Side-chain changes in a minibinder against an archaeal DUF2383 protein

A binder for this site on an archaeal DUF2383 domain-containing protein faces a mixed chemical problem. Hydrophobic side chains, small polar groups and charges of both signs lie close together on helices and a loop, and covering any of them displaces water.

Target sequence: MGDLREDVVNDRGAIKKLQLLFPGYHGYRVNEDLRDADIYLKSELYKKMLGIIETLKQAEQALTSNGIFKNLERIGAVRSKIQAVAGEIKHHEAGYSGISPPIRIGKEKISALYDLDMKIYEGIVNLDSNVKNFLNSCISGNLDFSLLSAIENNIGDLKALNDSRDRILYGGV

Starting binder, 63 residues: SREERFLRRNIRKYLKYVFPSDFERYLEQEAGQNLSMLRKWYRELRELYREKRRERRRRGERP

Predicted starting complex, target first:
Amino acid sequence: MGDLREDVVNDRGAIKKLQLLFPGYHGYRVNEDLRDADIYLKSELYKKMLGIIETLKQAEQALTSNGIFKNLERIGAVRSKIQAVAGEIKHHEAGYSGISPPIRIGKEKISALYDLDMKIYEGIVNLDSNVKNFLNSCISGNLDFSLLSAIENNIGDLKALNDSRDRILYGGV
Amino acid sequence: SREERFLRRNIRKYLKYVFPSDFERYLEQEAGQNLSMLRKWYRELRELYREKRRERRRRGERP
């Protein structure tokens, strides 16, 4: 009922892209349930990262099916870091920061948070792509362990992006 | 067979030591391997086991 009117008012930037990628997010956003919208979005990002962990497990299985055990400890460490960062993303807003629901966030901070959420999503897509390419290298036998370095960098970038959320929420600028 | 039991027993020992968090998952996969593959698993895991034991001895010297 209010969804079409909200679309007319909203900018075409990060908010619109997130609404297209995560339809439930649009419903919360239109009803001004910003806390619920944030929780929903974080849950969806978390689920995507759990899928990446499963893809890495498939890569490990492809390696062990060929009797290859080198770098399995490194891949396991990568999975553990993905799990940790995914947990940080999911639970950051839900009470870890101590943000009160009645506190209004100015228009500029809201826009910055949406931009950050889009950057986090794009980082997860890049991570997913590198992990799928790594799996394909394990299946094909044309092993490319340089992709593990790219994956490790992607995870570090995601952590840095998510950690920067506090500067937007609590920073003076 | 006697060789198969030897290989699986040692592979289990090595998997638990080297991959404690993933032990059950790798053990389930190991159950489906033929003898030729079990020999390869044994050789590879034995080397990882030895390497990890050497690393722990070095780290055990740190305060």

Every structure and every effect on binding described here is computed rather than measured. Each variant makes one mutation in the parent sequence, meaning the best binder so far.

The first variant, L45R, replaces a leucine in binder helix 3 that rests against the target's loop residue F69. The mutation is predicted to make binding much weaker. No reliable bound arrangement emerges, probably because a long, charged arginine fits poorly where leucine offers the ring a compact hydrophobic surface.

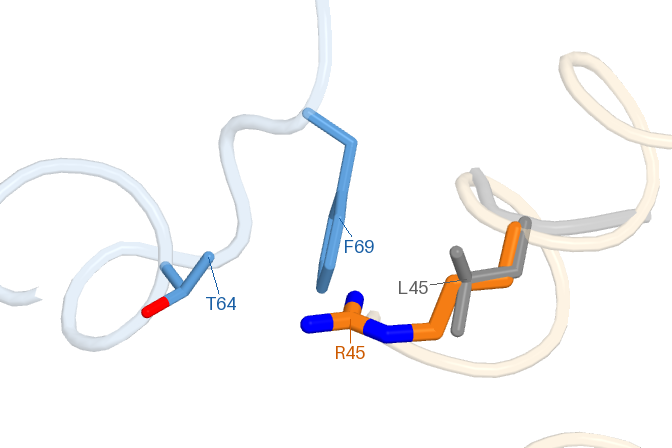
L45R overlaid on the parent's pose, with the old side chain gray, the new one orange and target T64 and F69 blue. Only one of the repeated predictions is pictured each time, with dashes for its possible hydrogen bonds; only those that persist from model to model count as bonds in the text.

E44D shortens the neighboring glutamate, which also lies against target F69. In this variant, predicted recognition of the target is far poorer than in the parent sequence, and the binder's placement is uncertain. Aspartate keeps the charge, so the loss suggests that the extra methylene matters, for reaching the ring or for stabilizing the helix.

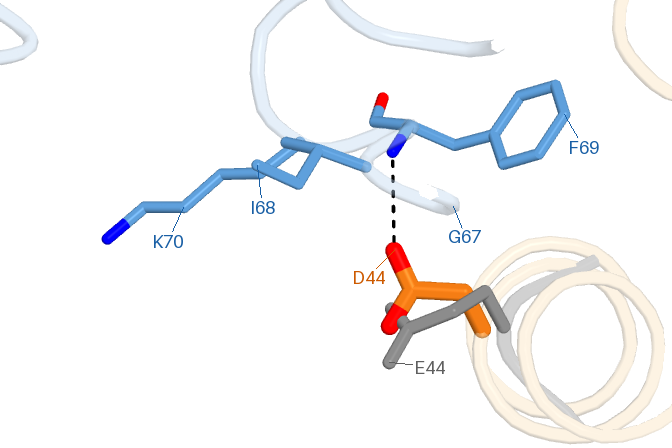
E44D beside target G67, I68, F69 and K70.

D22Q puts a neutral amide in place of a binder loop aspartate that forms a salt bridge with target R79. Compared with the parent sequence, its computed binding is much worse. Glutamine only grazes R79, and the binder also loses the Q29 hydrogen bond to the target's Q61 backbone and the E44 contact with target F69. The charge pair may help position the wider interface.

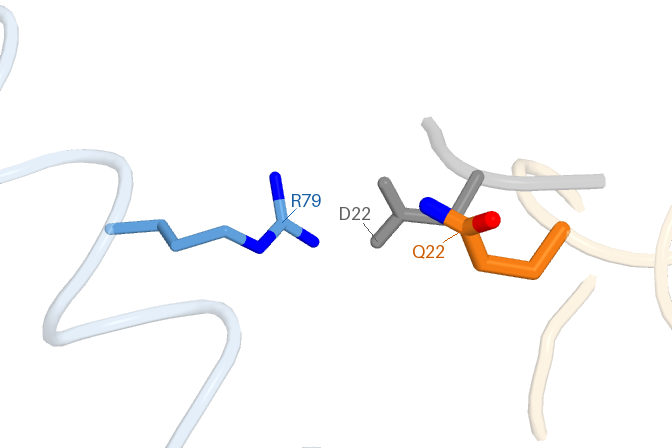
D22Q with target R79.

R25L changes an arginine in binder helix 2 that pairs with target E60, lies against K57 and sits near the like-charged R79. The mutation makes modelled binding much weaker. No dependable complex is predicted, suggesting that the salt bridge is worth more than any relief from repulsion.

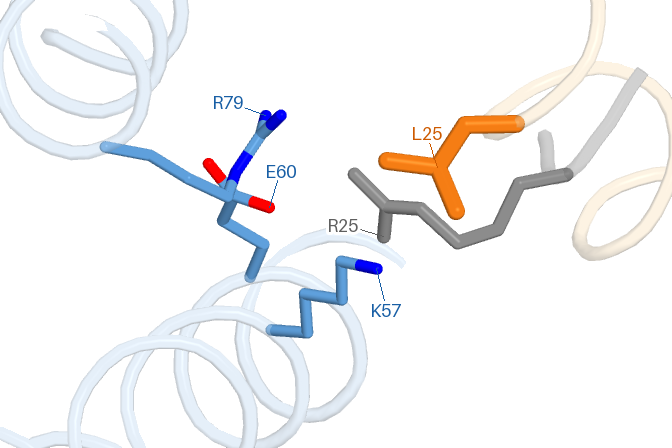
R25L among target K57, E60 and R79.

Q29V replaces a helix 2 glutamine that touches target Q61 and hydrogen bonds to its backbone, as well as to T64 and S65. In this variant, predicted recognition improves over the parent sequence. Valine gives up those bonds but fits against all three residues, while binder Y26 gains contact with target E60 and binder D22 comes near that same acid. A compact nonpolar group may allow a closer fit without the cost of stripping water from an amide. Q29V is carried forward.

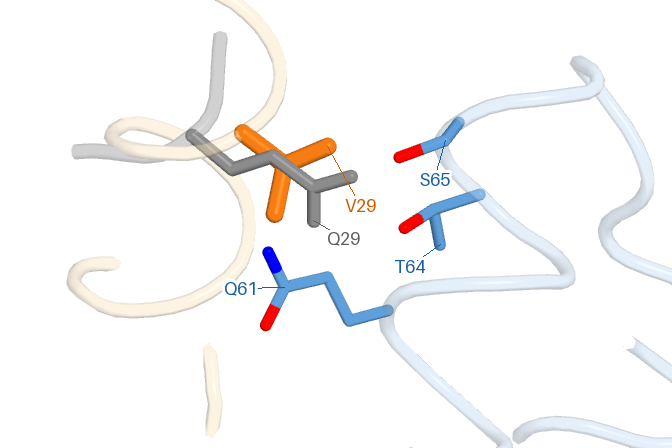
Q29V with target Q61, T64 and S65.

Y26F removes the hydroxyl from a helix 2 tyrosine that now hydrogen bonds to target E60 and lies against E60, T64 and L72. Set against the new parent sequence, its predicted binding is about equivalent. Phenylalanine loses the hydrogen bond but keeps the packing, so the ring appears to do most of the work. The parent retains tyrosine.

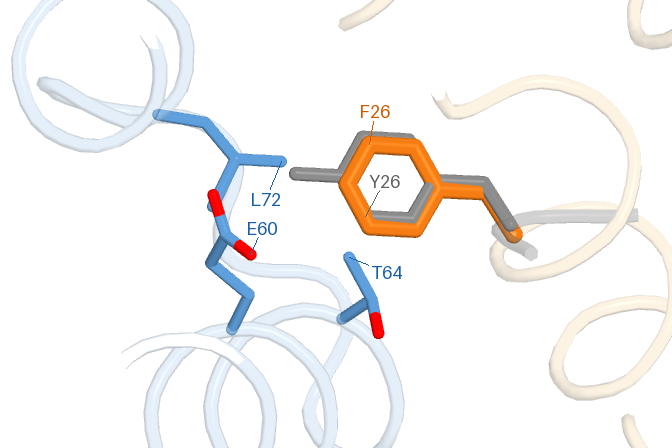
Y26F with target E60, T64 and L72.

M37H exchanges a helix 3 methionine that leans on target N66 for histidine. This is expected to make binding much weaker. Histidine loses that contact and only brushes target S65, perhaps because its rigid, polar ring cannot follow the surface as a flexible methionine can.

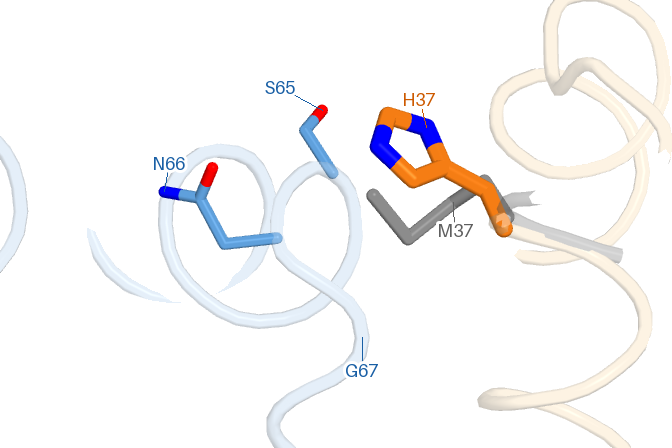
M37H near target S65, N66 and G67.

K40R alters a helix 3 lysine that hydrogen bonds to the backbone of target N66 and covers G67. Modelled recognition is roughly equal to that of the parent sequence. Arginine still covers G67 and bonds to that residue's backbone instead, so either long, positive donor seems to suit the site. Lysine stays.

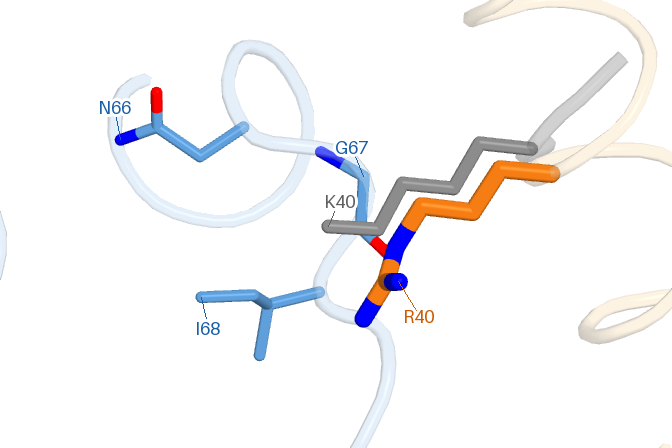
K40R beside target N66, G67 and I68.

K40Y puts an aromatic ring in place of the same lysine, the partner of target N66 and G67. Its computed binding is far worse than that of the parent sequence, with no well-defined docking. Tyrosine probably lacks the flexibility and charge that suit a lysine to backbone carbonyls.

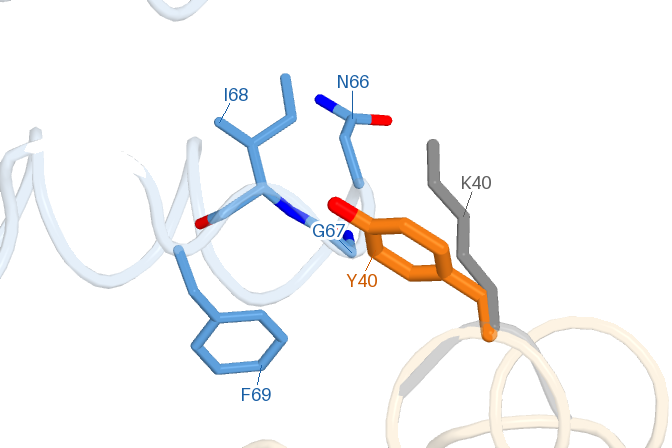
K40Y overlaid on the parent's pose, with target N66, G67, I68 and F69.

R25A trims the arginine that bridges to target E60 and touches K57 down to a methyl group. The mutation makes predicted binding much weaker, and the binder cannot be placed with confidence. As with leucine, losing the charge pair is a likely cause.

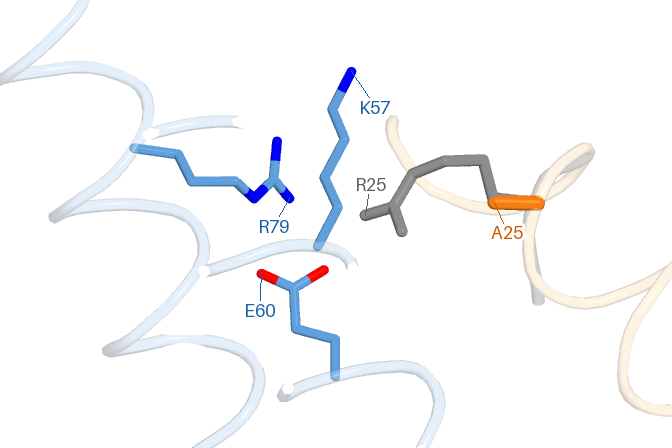
R25A overlaid on the parent's pose, with target K57, E60 and R79.

W41Q replaces a helix 3 tryptophan that hydrogen bonds to the backbone of target T64 and presses against T64 and F69. Predicted recognition is far poorer than in the parent sequence. Glutamine keeps the hydrogen bond and touches target G67 and F69, but no longer packs against T64. Binder L15 gains contact with F69, while binder K40 loses its contact with G67. The hydrogen bond apparently cannot make up for the missing indole surface.

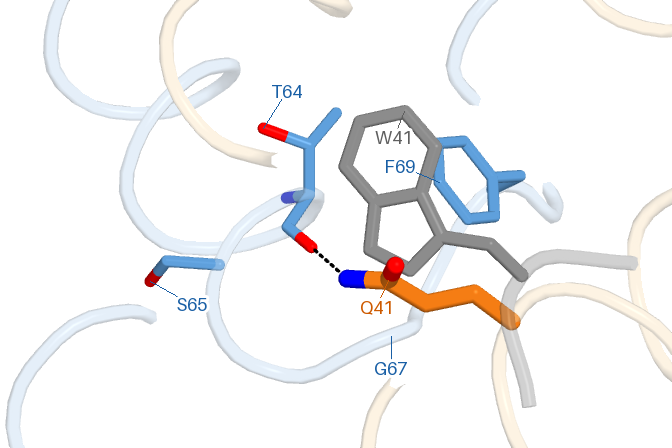
W41Q with target T64, S65, G67 and F69.

R25Y substitutes tyrosine for the arginine that meets target E60 and K57. Weighed against the parent sequence, its modelled binding is much worse, and no convincing complex results. Aliphatic, small and aromatic replacements have now fared alike, which points to a need for positive charge rather than bulk alone.

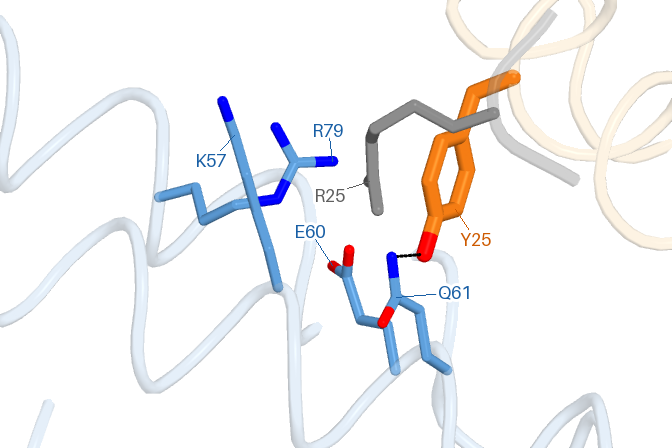
R25Y among target K57, E60, Q61 and R79.

K40A removes most of the lysine that reaches target N66 and G67. This is predicted to make binding much weaker. Alanine makes no lasting contact with the target, supporting the idea that this position needs a long donor to reach the backbone.

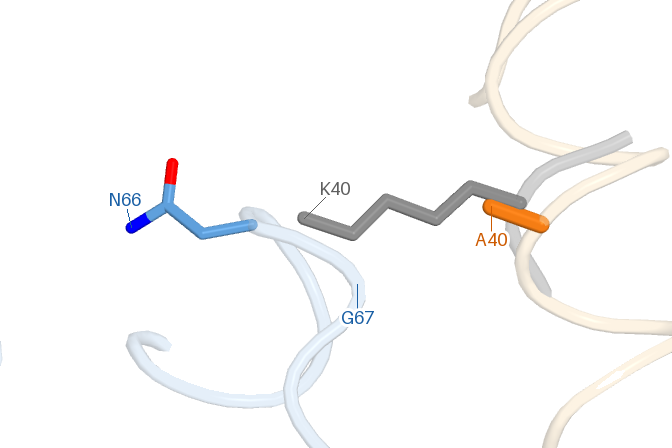
K40A with target N66 and G67.

Y26N swaps the ring lying across target E60, T64 and L72 for a small amide. Computed recognition is far poorer than in the parent sequence, and the bound arrangement is uncertain. Together with the tolerated phenylalanine, this suggests that the ring's packing surface matters more than hydrogen bonding.

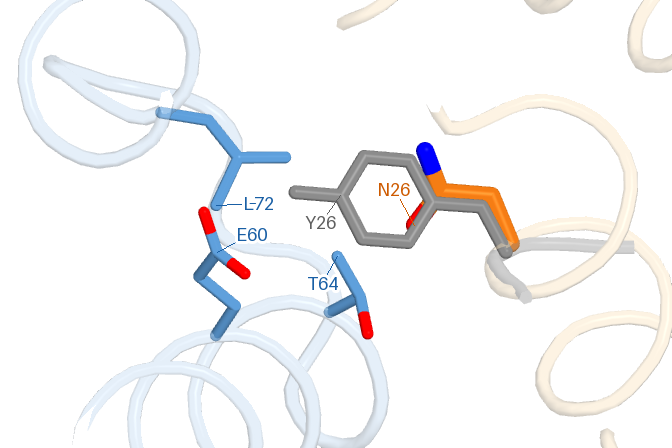
Y26N with target E60, T64 and L72.

Q33Y enlarges a binder loop glutamine that only skims target S65. Compared with the parent sequence, its predicted binding is much worse, with no reliable placement. So faint an original contact does not explain the loss, though the ring might crowd the interface or alter the loop.

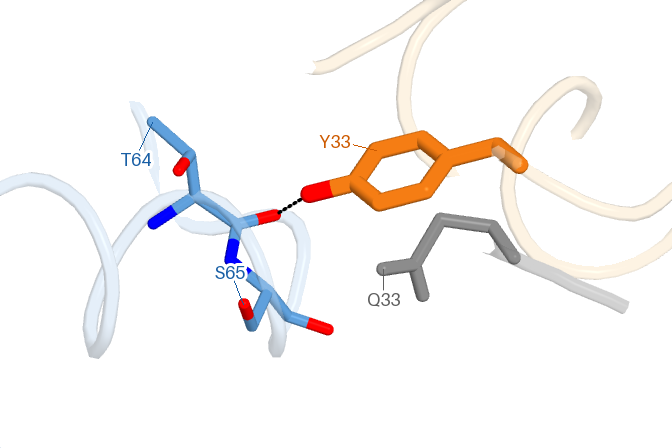
Q33Y near target T64 and S65.

M37F places phenylalanine where methionine meets target N66. The mutation makes modelled binding much weaker and leaves the complex poorly defined. Since both a polar and a nonpolar ring do badly here, methionine's slender, flexible shape is probably what suits the site.

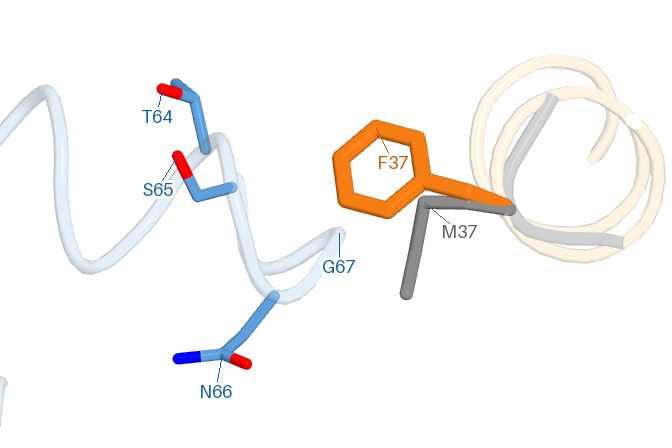
M37F overlaid on the parent's pose, with target T64, S65, N66 and G67.

E47P introduces proline at a helix 3 glutamate that has no persistent contact with the target. Predicted recognition improves over the parent sequence. Proline makes no such contact either, so the contacts do not explain the gain. It usually bends or disrupts a helix and might adjust how neighboring binder residues meet target F69, but that is conjecture. E47P joins Q29V in the parent sequence.

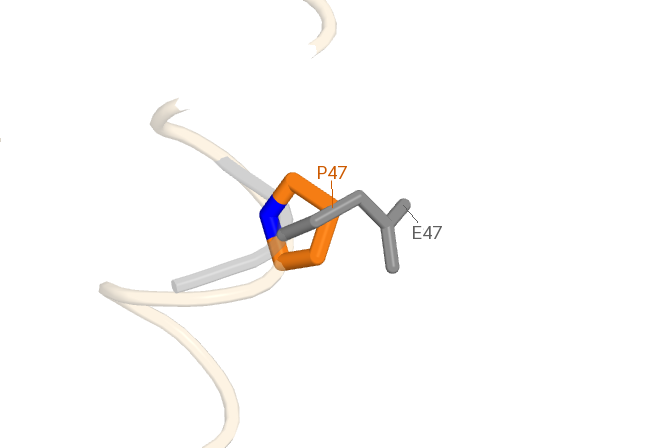
E47P, with no target residue close enough to draw.

S21E adds a negative charge at a binder loop serine that lacks a stable target partner. Against the updated parent sequence, its computed binding is about equivalent. Glutamate just reaches target S80, probably too lightly to matter, and serine is retained.

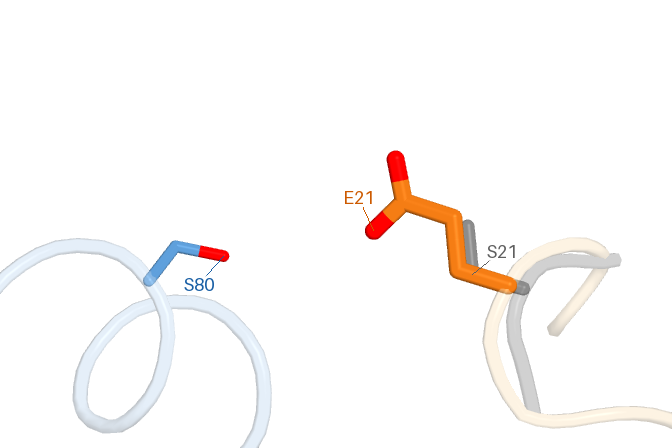
S21E near target S80.

F23A removes a helix 2 aromatic ring that makes no sustained contact with the target. The mutation is predicted to make binding stronger. Alanine also has no steady partner on the target, so the effect is presumably indirect, perhaps through the binder's own packing. F23A is kept.

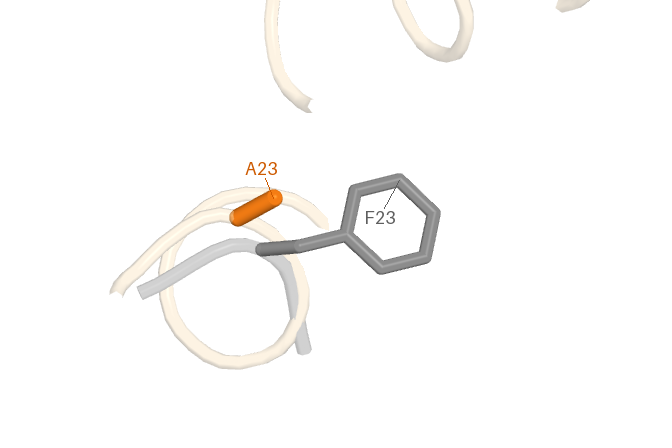
F23A, with no target residue close enough to draw.

The best design combines F23A, Q29V and E47P. Its predicted binding is far better than that of the starting binder, and its interface is modelled with confidence.

Final sequence: SREERFLRRNIRKYLKYVFPSDAERYLEVEAGQNLSMLRKWYRELRPLYREKRRERRRRGERP

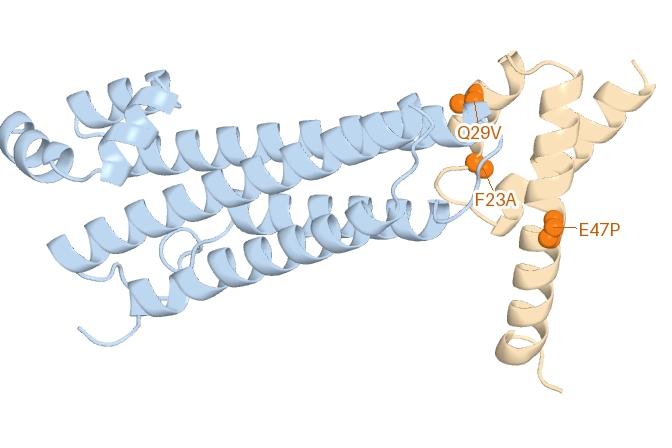
The final complex, with the target pale blue, the binder pale orange and the side chains at F23A, Q29V and E47P as orange spheres.

The predictions favor a binder that covers the target's T64, F69 and L72 with broad, largely nonpolar surfaces. On the binder, that means an aromatic ring at 26, either tyrosine or phenylalanine, along with tryptophan at 41, leucine at 45 and the full length of glutamate at 44. Valine is preferred to glutamine at 29, against target Q61, T64 and S65, and methionine to either ring tried at 37. Binder F19 and L48 add packing and K52 pairs with target E73, though these positions are untested.

Around that packing, the predictions favor binder D22 opposite target R79, binder R25 opposite target E60, and lysine or arginine at 40 to reach the target backbone. They disfavor neutralizing these charges, replacing the interface aromatics with amides, placing arginine at 45 or putting tyrosine at 33. Away from the contacts, they favor alanine at 23 and proline at 47, preferences that may belong to this particular binder fold more than to the target.